Scientist: The target is the type II toxin-antitoxin system HicB family antitoxin from Campylobacter cuniculorum: MKKGQKYYTSLPYKMIVQKIEKSKYNEEEFVAFYKEYPKITGIGKSEVKAITELKKAFKEFIEQCLKNNVEIKEPILKEKKVKVMILMRQNTLKRIGEKVSNRSKFLDLAANYILDRGINLETD

The starting nanobody, numbered sequentially along its chain, is: QVQLQESGGGLVQAGGSLRLSCAVSGILFSYSVMYWYRQAPGKQRELVAIIRSLGRTKYADSAKGRFTISRDNTKNTVYLQMDNLKPEDTAVYYCNALEGAYHYWGQGTQVTVSS

Predicted starting complex, target first:
Amino acid sequence: MKKGQKYYTSLPYKMIVQKIEKSKYNEEEFVAFYKEYPKITGIGKSEVKAITELKKAFKEFIEQCLKNNVEIKEPILKEKKVKVMILMRQNTLKRIGEKVSNRSKFLDLAANYILDRGINLETD
Amino acid sequence: QVQLQESGGGLVQAGGSLRLSCAVSGILFSYSVMYWYRQAPGKQRELVAIIRSLGRTKYADSAKGRFTISRDNTKNTVYLQMDNLKPEDTAVYYCNALEGAYHYWGQGTQVTVSS
Repeated sequence: MKKGQKYYTSLPYKMIVQKIEKSKYNEEEFVAFYKEYPKITGIGKSEVKAITELKKAFKEFIEQCLKNNVEIKEPILKEKKVKVMILMRQNTLKRIGEKVSNRSKFLDLAANYILDRGINLETD
Repeated sequence: QVQLQESGGGLVQAGGSLRLSCAVSGILFSYSVMYWYRQAPGKQRELVAIIRSLGRTKYADSAKGRFTISRDNTKNTVYLQMDNLKPEDTAVYYCNALEGAYHYWGQGTQVTVSS
């Protein structure tokens, strides 16, 4: 399927909102931008107004890119890691530790190796 | 890196007009916030005009009704049209771009208005 406007505007671009120094001639106090597109900016007297302007500008940017077949950079997603408690035989942990320094990474890789290949393990 | 280059300054008689240009590097320029500032001899740099990412403009009181900021996205260029110039408009005019929270400055262009 071709990626459209809704696809890109729903991606988790990292938004940064900062206060900018007010000057006697500039009443706008906030800037909003996406880390991946810092040249696309919104400014405003409040964070909400800066964010609103940014979102409108980004939507128009996406529309123009799609119209002109210009590639749109997607955010780099890091998968979330969660802490879980599991029971494992002490000797198994020892054997893992002798082989690798990062036990959690080893277990994650090994699990995905099994899952990706559809290997059926006897768990009962 | 953003780079800015102003041009179009010069000497003009009071009541005259000038159009300043600011060429900006970068394909994504169309959605940035751009500013014109000026600095007269012995004075602090002051804001003249803003053009926002959606094209809305704002002017300092001293520029309202006489100056017009505009943008040509096909040329990555911001303009300041200055009409009905006065000797007190004599200054170095600076273009400024906002990228993220950081302001980038040009080298400036001299505008001199003779009486």

Colleague: Every structure and binding change here is a computed prediction, unconfirmed by measurement.

Scientist: So if I introduce p.Leu98Asp + p.Gly100Tyr, does binding go down?

Colleague: Yes, predicted binding drops sharply. In the binder's CDR3, Leu98 lies against target Val31, and Gly100 makes a backbone hydrogen bond with target Pro38. The mutant has no reliable placement. A charge beside valine or a ring replacing glycine could be responsible.

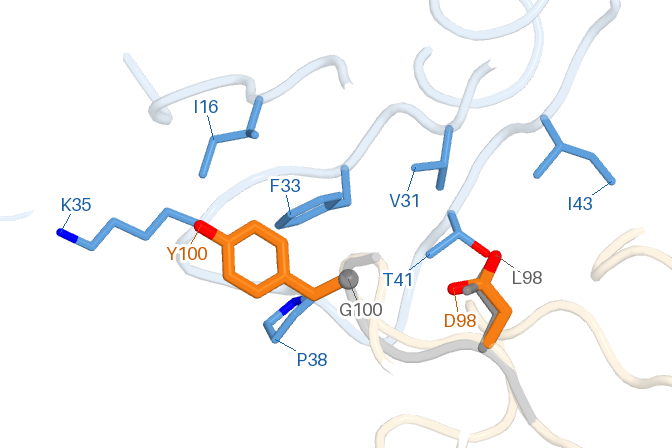
The p.Leu98Asp + p.Gly100Tyr mutant overlaid on the earlier pose, with old side chains gray, new ones orange and target residues, including Val31 and Pro38, blue. Throughout, dashed lines are the polar contacts of just the one model drawn; the description keeps to bonds found in a majority of the models.

Scientist: How does p.Arg52Thr affect the thermodynamic favourability of binding?

Colleague: It goes up in the prediction, making this the working design. In CDR2, Arg52 forms salt bridges with target Glu28 and Glu53 and hydrogen-bonds to the backbone of target Ile43. Threonine simply rests against Ile43, while binder Arg56 picks up the Glu28 bridge and the backbone bond. Shortening one arginine seems to make room for the other.

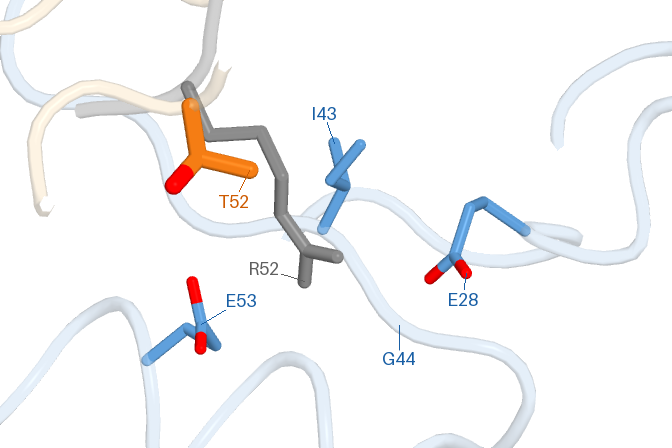
The p.Arg52Thr edit with target Glu28, Ile43 and Glu53.

Scientist: Does p.Arg56Thr impair binding?

Colleague: Yes, predicted binding is severely impaired. This CDR2 arginine now engages target Glu28, Glu53 and the Ile43 backbone, and without it no convincing complex emerges. Threonine presumably lacks the reach and charge for that acidic patch.

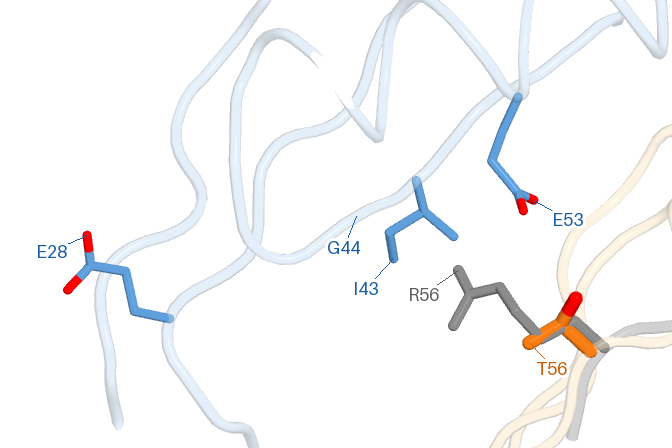
The p.Arg56Thr edit with target Glu28, Ile43 and Glu53.

Scientist: Does p.Ile50Met + p.Leu54Asn undermine what the working design does well?

Colleague: Yes, badly, according to the prediction. Both sit in CDR2. Met50 contacts target Glu28, which isoleucine only grazes. Asn54 trades leucine's contact with the target helix at Glu53, Lys56 and Ala57 for a hydrogen bond to Glu53, and binder Thr52 leaves target Ile43. Lost nonpolar contact is a plausible cause, though either edit could be responsible.

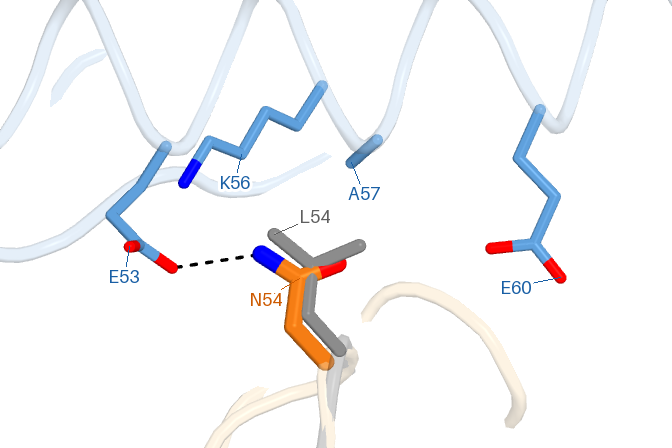
The p.Leu54Asn edit with target Glu53, Lys56 and Ala57.

Scientist: Evaluate p.Leu54Thr + p.Gly100Lys: better binder, worse or equivalent?

Colleague: A far worse predicted binder, with no dependable pose. Threonine puts a hydroxyl where Leu54 meets the target helix, and lysine adds a long chain where Gly100 hydrogen-bonds through its backbone to target Pro38 and Thr41. Their effects can't be separated.

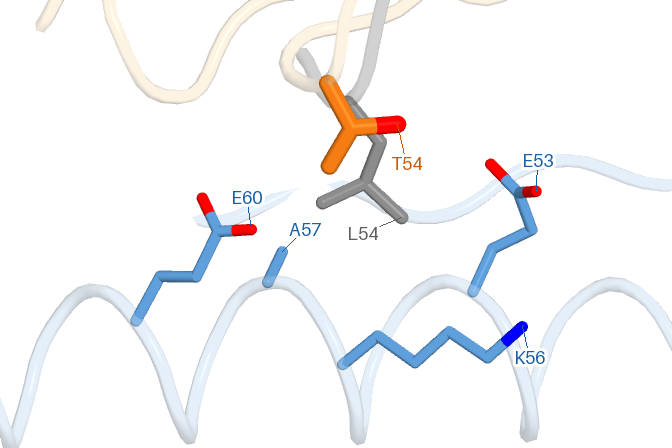
The p.Leu54Thr edit overlaid on the earlier pose, with target Glu53, Lys56 and Ala57.

Scientist: If I introduce p.Leu54Phe, does binding go down?

Colleague: Yes, it is predicted to fall steeply. The ring keeps target Lys56 and Ala57 but exchanges Glu53 for Glu60, and binder Arg56 loses its bridge to target Glu28. Being hydrophobic apparently isn't enough, as the extra bulk may unsettle CDR2.

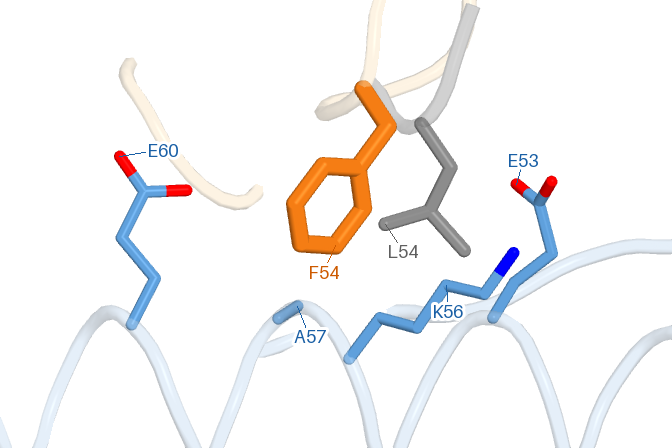
The p.Leu54Phe edit with target Glu53, Lys56, Ala57 and Glu60.

Scientist: What does p.Thr52Ser do to the favourability of binding?

Colleague: Computed favourability goes down. Serine hydrogen-bonds to target Glu53 but gives up threonine's contact with target Ile43. Despite gains elsewhere, including a bond from binder Ser53 to the target's Thr41 backbone, threonine's methyl group seems worth more.

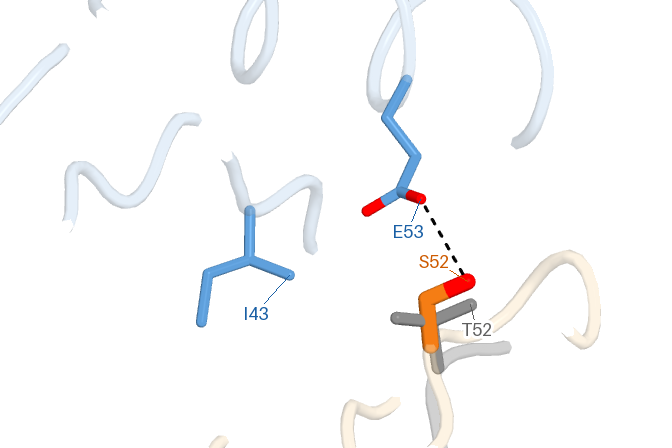
The p.Thr52Ser edit with target Ile43 and Glu53.

Scientist: Does p.Leu54Val impair binding?

Colleague: No, it improves predicted binding and joins the working design. Valine touches the same target residues as leucine: Glu53, Lys56 and Ala57. Binder Ser53 gains a hydrogen bond to the target's Thr41 backbone, while binder Gly100 loses its bond to target Pro38. A compact nonpolar side chain may seat CDR2 better, though the contacts don't settle it.

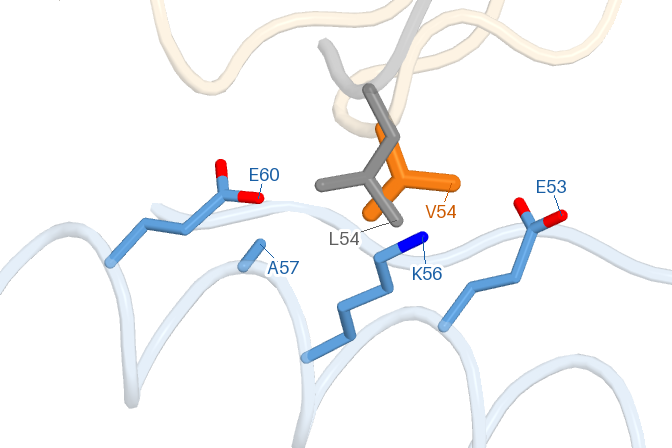
The p.Leu54Val edit with target Glu53, Lys56 and Ala57.

Scientist: Does p.Val33Phe undermine the working design?

Colleague: Yes, the predicted loss is large. Val33, in the binder's CDR1, nestles against target Thr41 and Ile43, and the mutant finds no trustworthy pose. There is probably too little room for a ring.

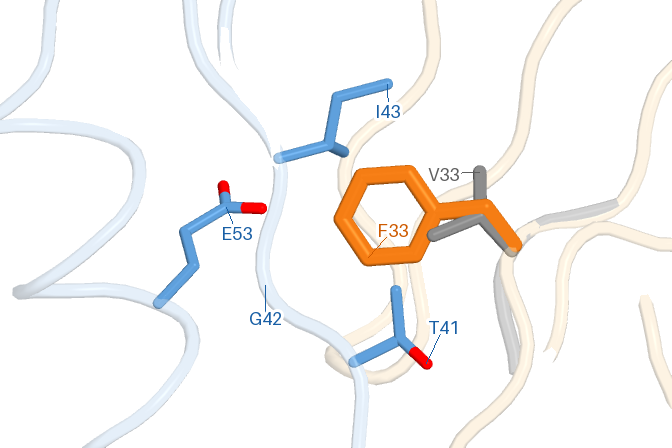
The p.Val33Phe edit overlaid on the earlier pose, with target Thr41 and Ile43.

Scientist: Is p.Leu28Phe + p.Arg56Thr better, worse or equivalent?

Colleague: Far worse, as modelled. In CDR1, Phe28 extends leucine's contact with target Lys39 to Ile40 and Phe61. But Thr56 only brushes target Glu53, losing arginine's salt bridges and backbone bond. Since p.Arg56Thr is already costly alone, this says little about Phe28.

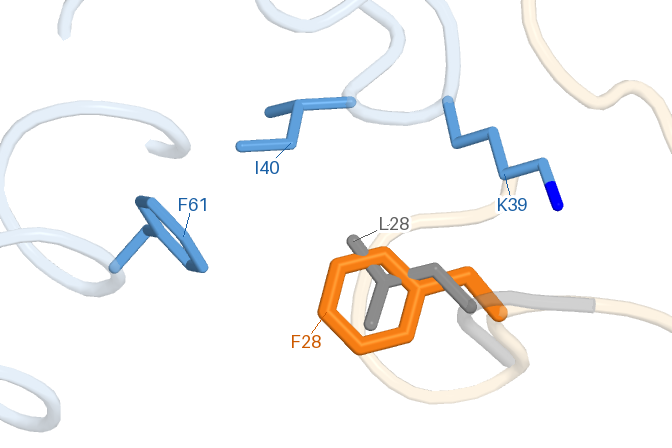
The p.Leu28Phe edit with target Lys39, Ile40 and Phe61.

Scientist: So if I introduce p.Lys58Glu + p.His103Arg, does binding go down?

Colleague: No, predicted binding goes up, and both edits enter the working design. In CDR2, Glu58 abandons lysine's salt bridges with target Glu27 and Glu28 and hardly reaches target Lys45. In CDR3, Arg103 forms a salt bridge with target Glu29, where histidine has no lasting contact. Binder Tyr35 also gains a hydrogen bond to Glu29, and framework contact with target Tyr25 shifts from Glu46 and Leu47 to Arg45. The Glu29 contacts may explain the gain, but this mutant can't divide the credit.

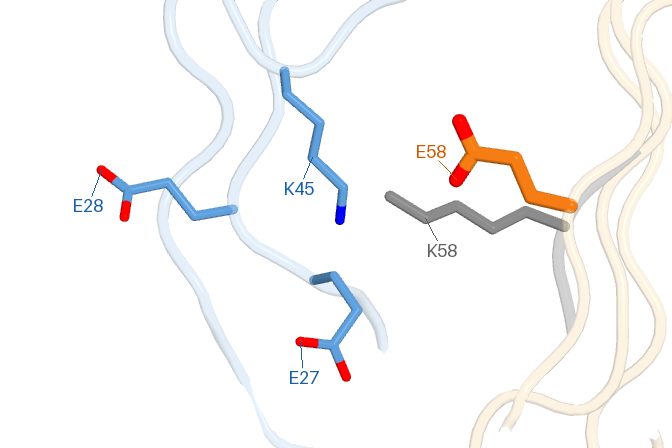
The p.Lys58Glu edit with target Glu27, Glu28 and Lys45.

Scientist: How is the favourability of binding affected by p.Tyr31Phe + p.Arg56Tyr?

Colleague: It is predicted to go down. In CDR1, Phe31 keeps tyrosine's contacts with target Ile40, Ala57, Glu60 and Phe61 and its backbone bond with Thr41, and adds Gln64. Tyr56 merely skims target Lys49, losing arginine's hold on Glu53 and the Ile43 backbone, and neighbouring CDR2 contacts loosen. I suspect the lost arginine, though neither edit is isolated.

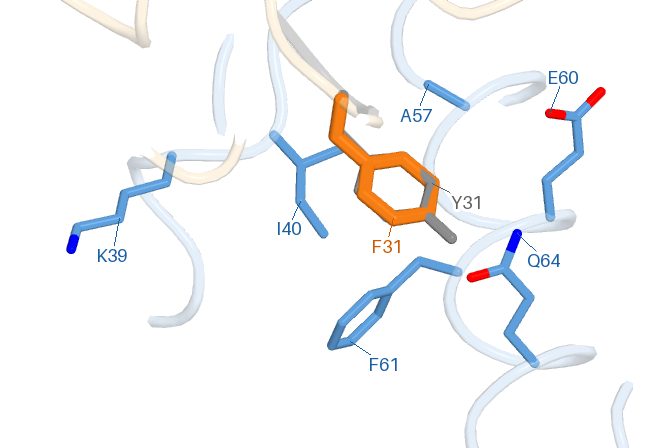
The p.Tyr31Phe edit with target Ile40, Ala57, Glu60, Phe61 and Gln64.

Scientist: Does p.Ala101Pro impair binding?

Colleague: No, predicted binding stays about level, and the working design keeps alanine. Either residue at this CDR3 position rests against target Phe33, so proline seems tolerated. Binder Tyr35 loses its hydrogen bond to target Glu29 at no evident net cost.

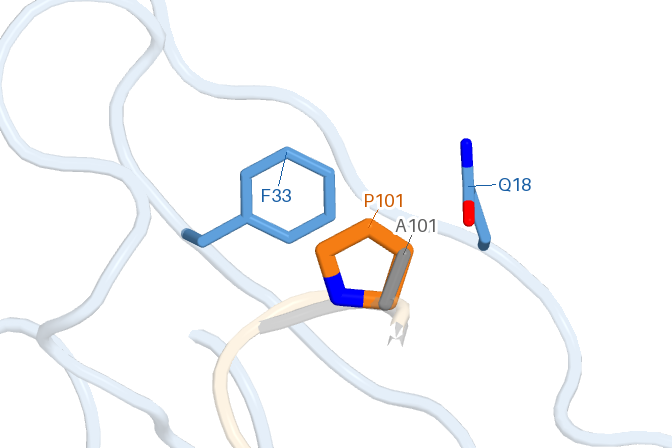
The p.Ala101Pro edit with target Gln18 and Phe33.

Scientist: Does p.Arg56Thr undermine the working design as it now stands?

Colleague: Yes, predicted binding weakens, though less drastically than before. Threonine hydrogen-bonds to target Glu53, but the salt bridge and the bond to the target's Ile43 backbone disappear. Binder Tyr31 and Val54 also lose some contact with the helix. A short neutral side chain seems only a partial substitute.

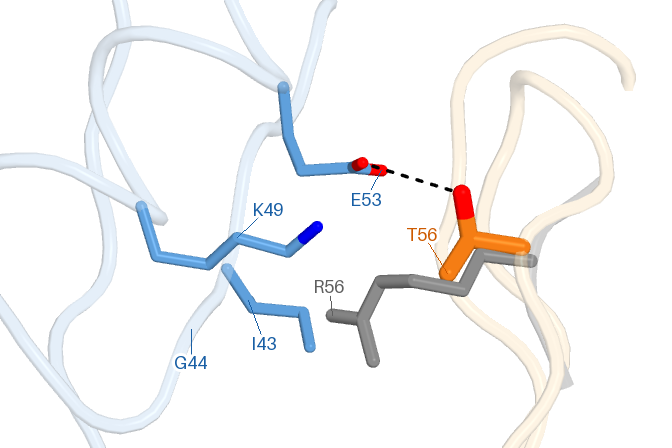
The p.Arg56Thr edit with target Ile43 and Glu53.

Scientist: Evaluate p.Leu98Tyr + p.Gly100Ser: better, worse or equivalent?

Colleague: Much worse in the prediction, with no credible binding pose. Leu98 fits against target Val31 and Thr41, and Gly100's backbone bonds to Thr41. Both edits add bulk, and either might crowd CDR3 off this surface.

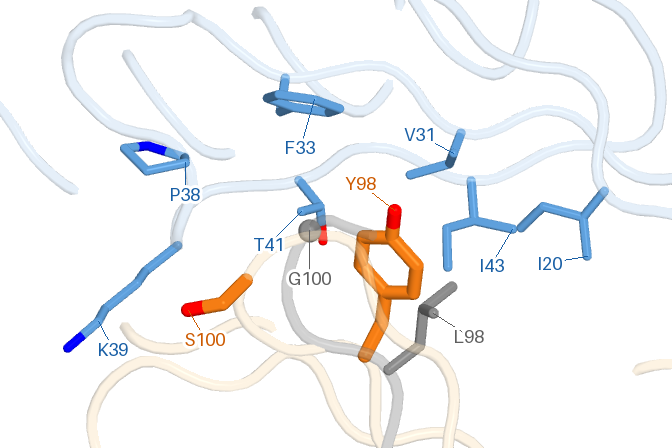
The p.Leu98Tyr + p.Gly100Ser edits with target Val31, Pro38 and Thr41.

Scientist: If I introduce just p.Gly100Ile, does binding go down?

Colleague: Yes, predicted binding falls heavily, and the mutant can't be placed reliably. This isolates position 100. Glycine's lack of a side chain, or its backbone flexibility, probably lets the loop approach target Thr41, which fits the losses in every other mutant replacing it.

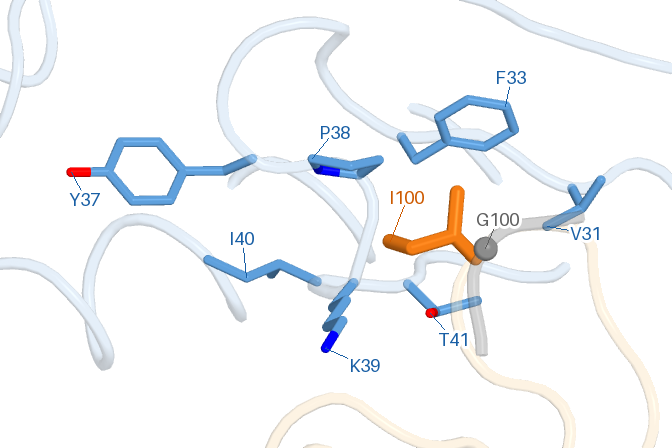
The p.Gly100Ile edit overlaid on the earlier pose, with target Pro38, Lys39 and Thr41.

Scientist: And how does p.Arg103His affect the favourability of binding?

Colleague: It goes down in the prediction. Restoring histidine removes the salt bridge with target Glu29 and leaves no persistent contact. Because binder Glu58 stays, this shows that Arg103 contributes, presumably through charge and reach. Whether Glu58 helps remains open.

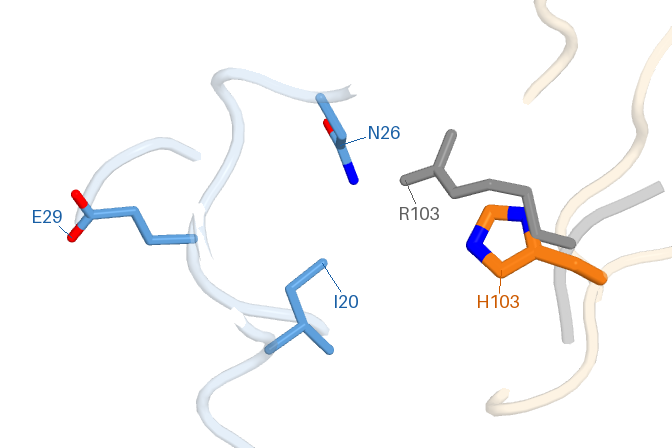
The p.Arg103His edit with target Asn26 and Glu29.

Scientist: Which design comes out best overall?

Colleague: The one carrying p.Arg52Thr + p.Leu54Val + p.Lys58Glu + p.His103Arg. It has a confidently modelled interface and is predicted to bind far better than the start: QVQLQESGGGLVQAGGSLRLSCAVSGILFSYSVMYWYRQAPGKQRELVAIITSVGRTEYADSAKGRFTISRDNTKNTVYLQMDNLKPEDTAVYYCNALEGAYRYWGQGTQVTVSS

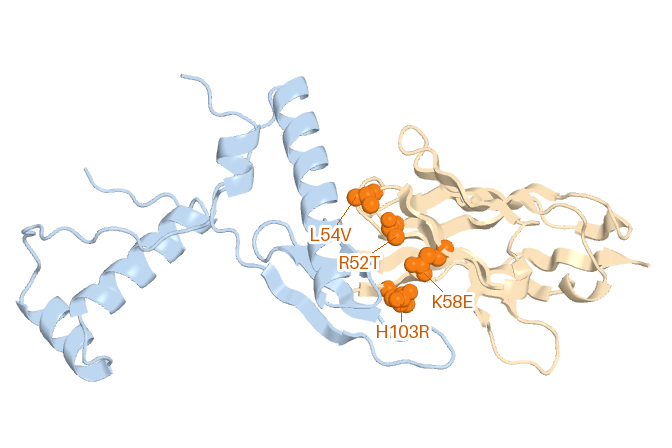
The final complex, with the target pale blue, the binder pale orange and side chains that differ from the start as orange spheres.

Scientist: What does this target want from a binder?

Colleague: The predictions favor a close fit around target Thr41 and Ile43, flanked by arginines that reach glutamates. Binder Arg56 engages target Glu53 and the Ile43 backbone, while binder Arg103 pairs with target Glu29. Position 52 does best with threonine, which appears to leave room for Arg56 while still covering Ile43.

Compact residues suit the close contacts: valine at 54 against the target helix, valine at 33 against Thr41 and Ile43, and glycine at 100. Binder Tyr31 supplies a ring against target Ile40, Ala57 and Phe61, binder Leu98 covers target Val31, and the framework meets target Tyr25, though no single edit tests these contacts. Position 101 accepts alanine or proline.

The predictions argue against rings at binder positions 33 and 54, replacing Gly100, and giving up Arg56 or Arg103. They also discourage trading nonpolar contact for a hydrogen bond, as serine does at position 52.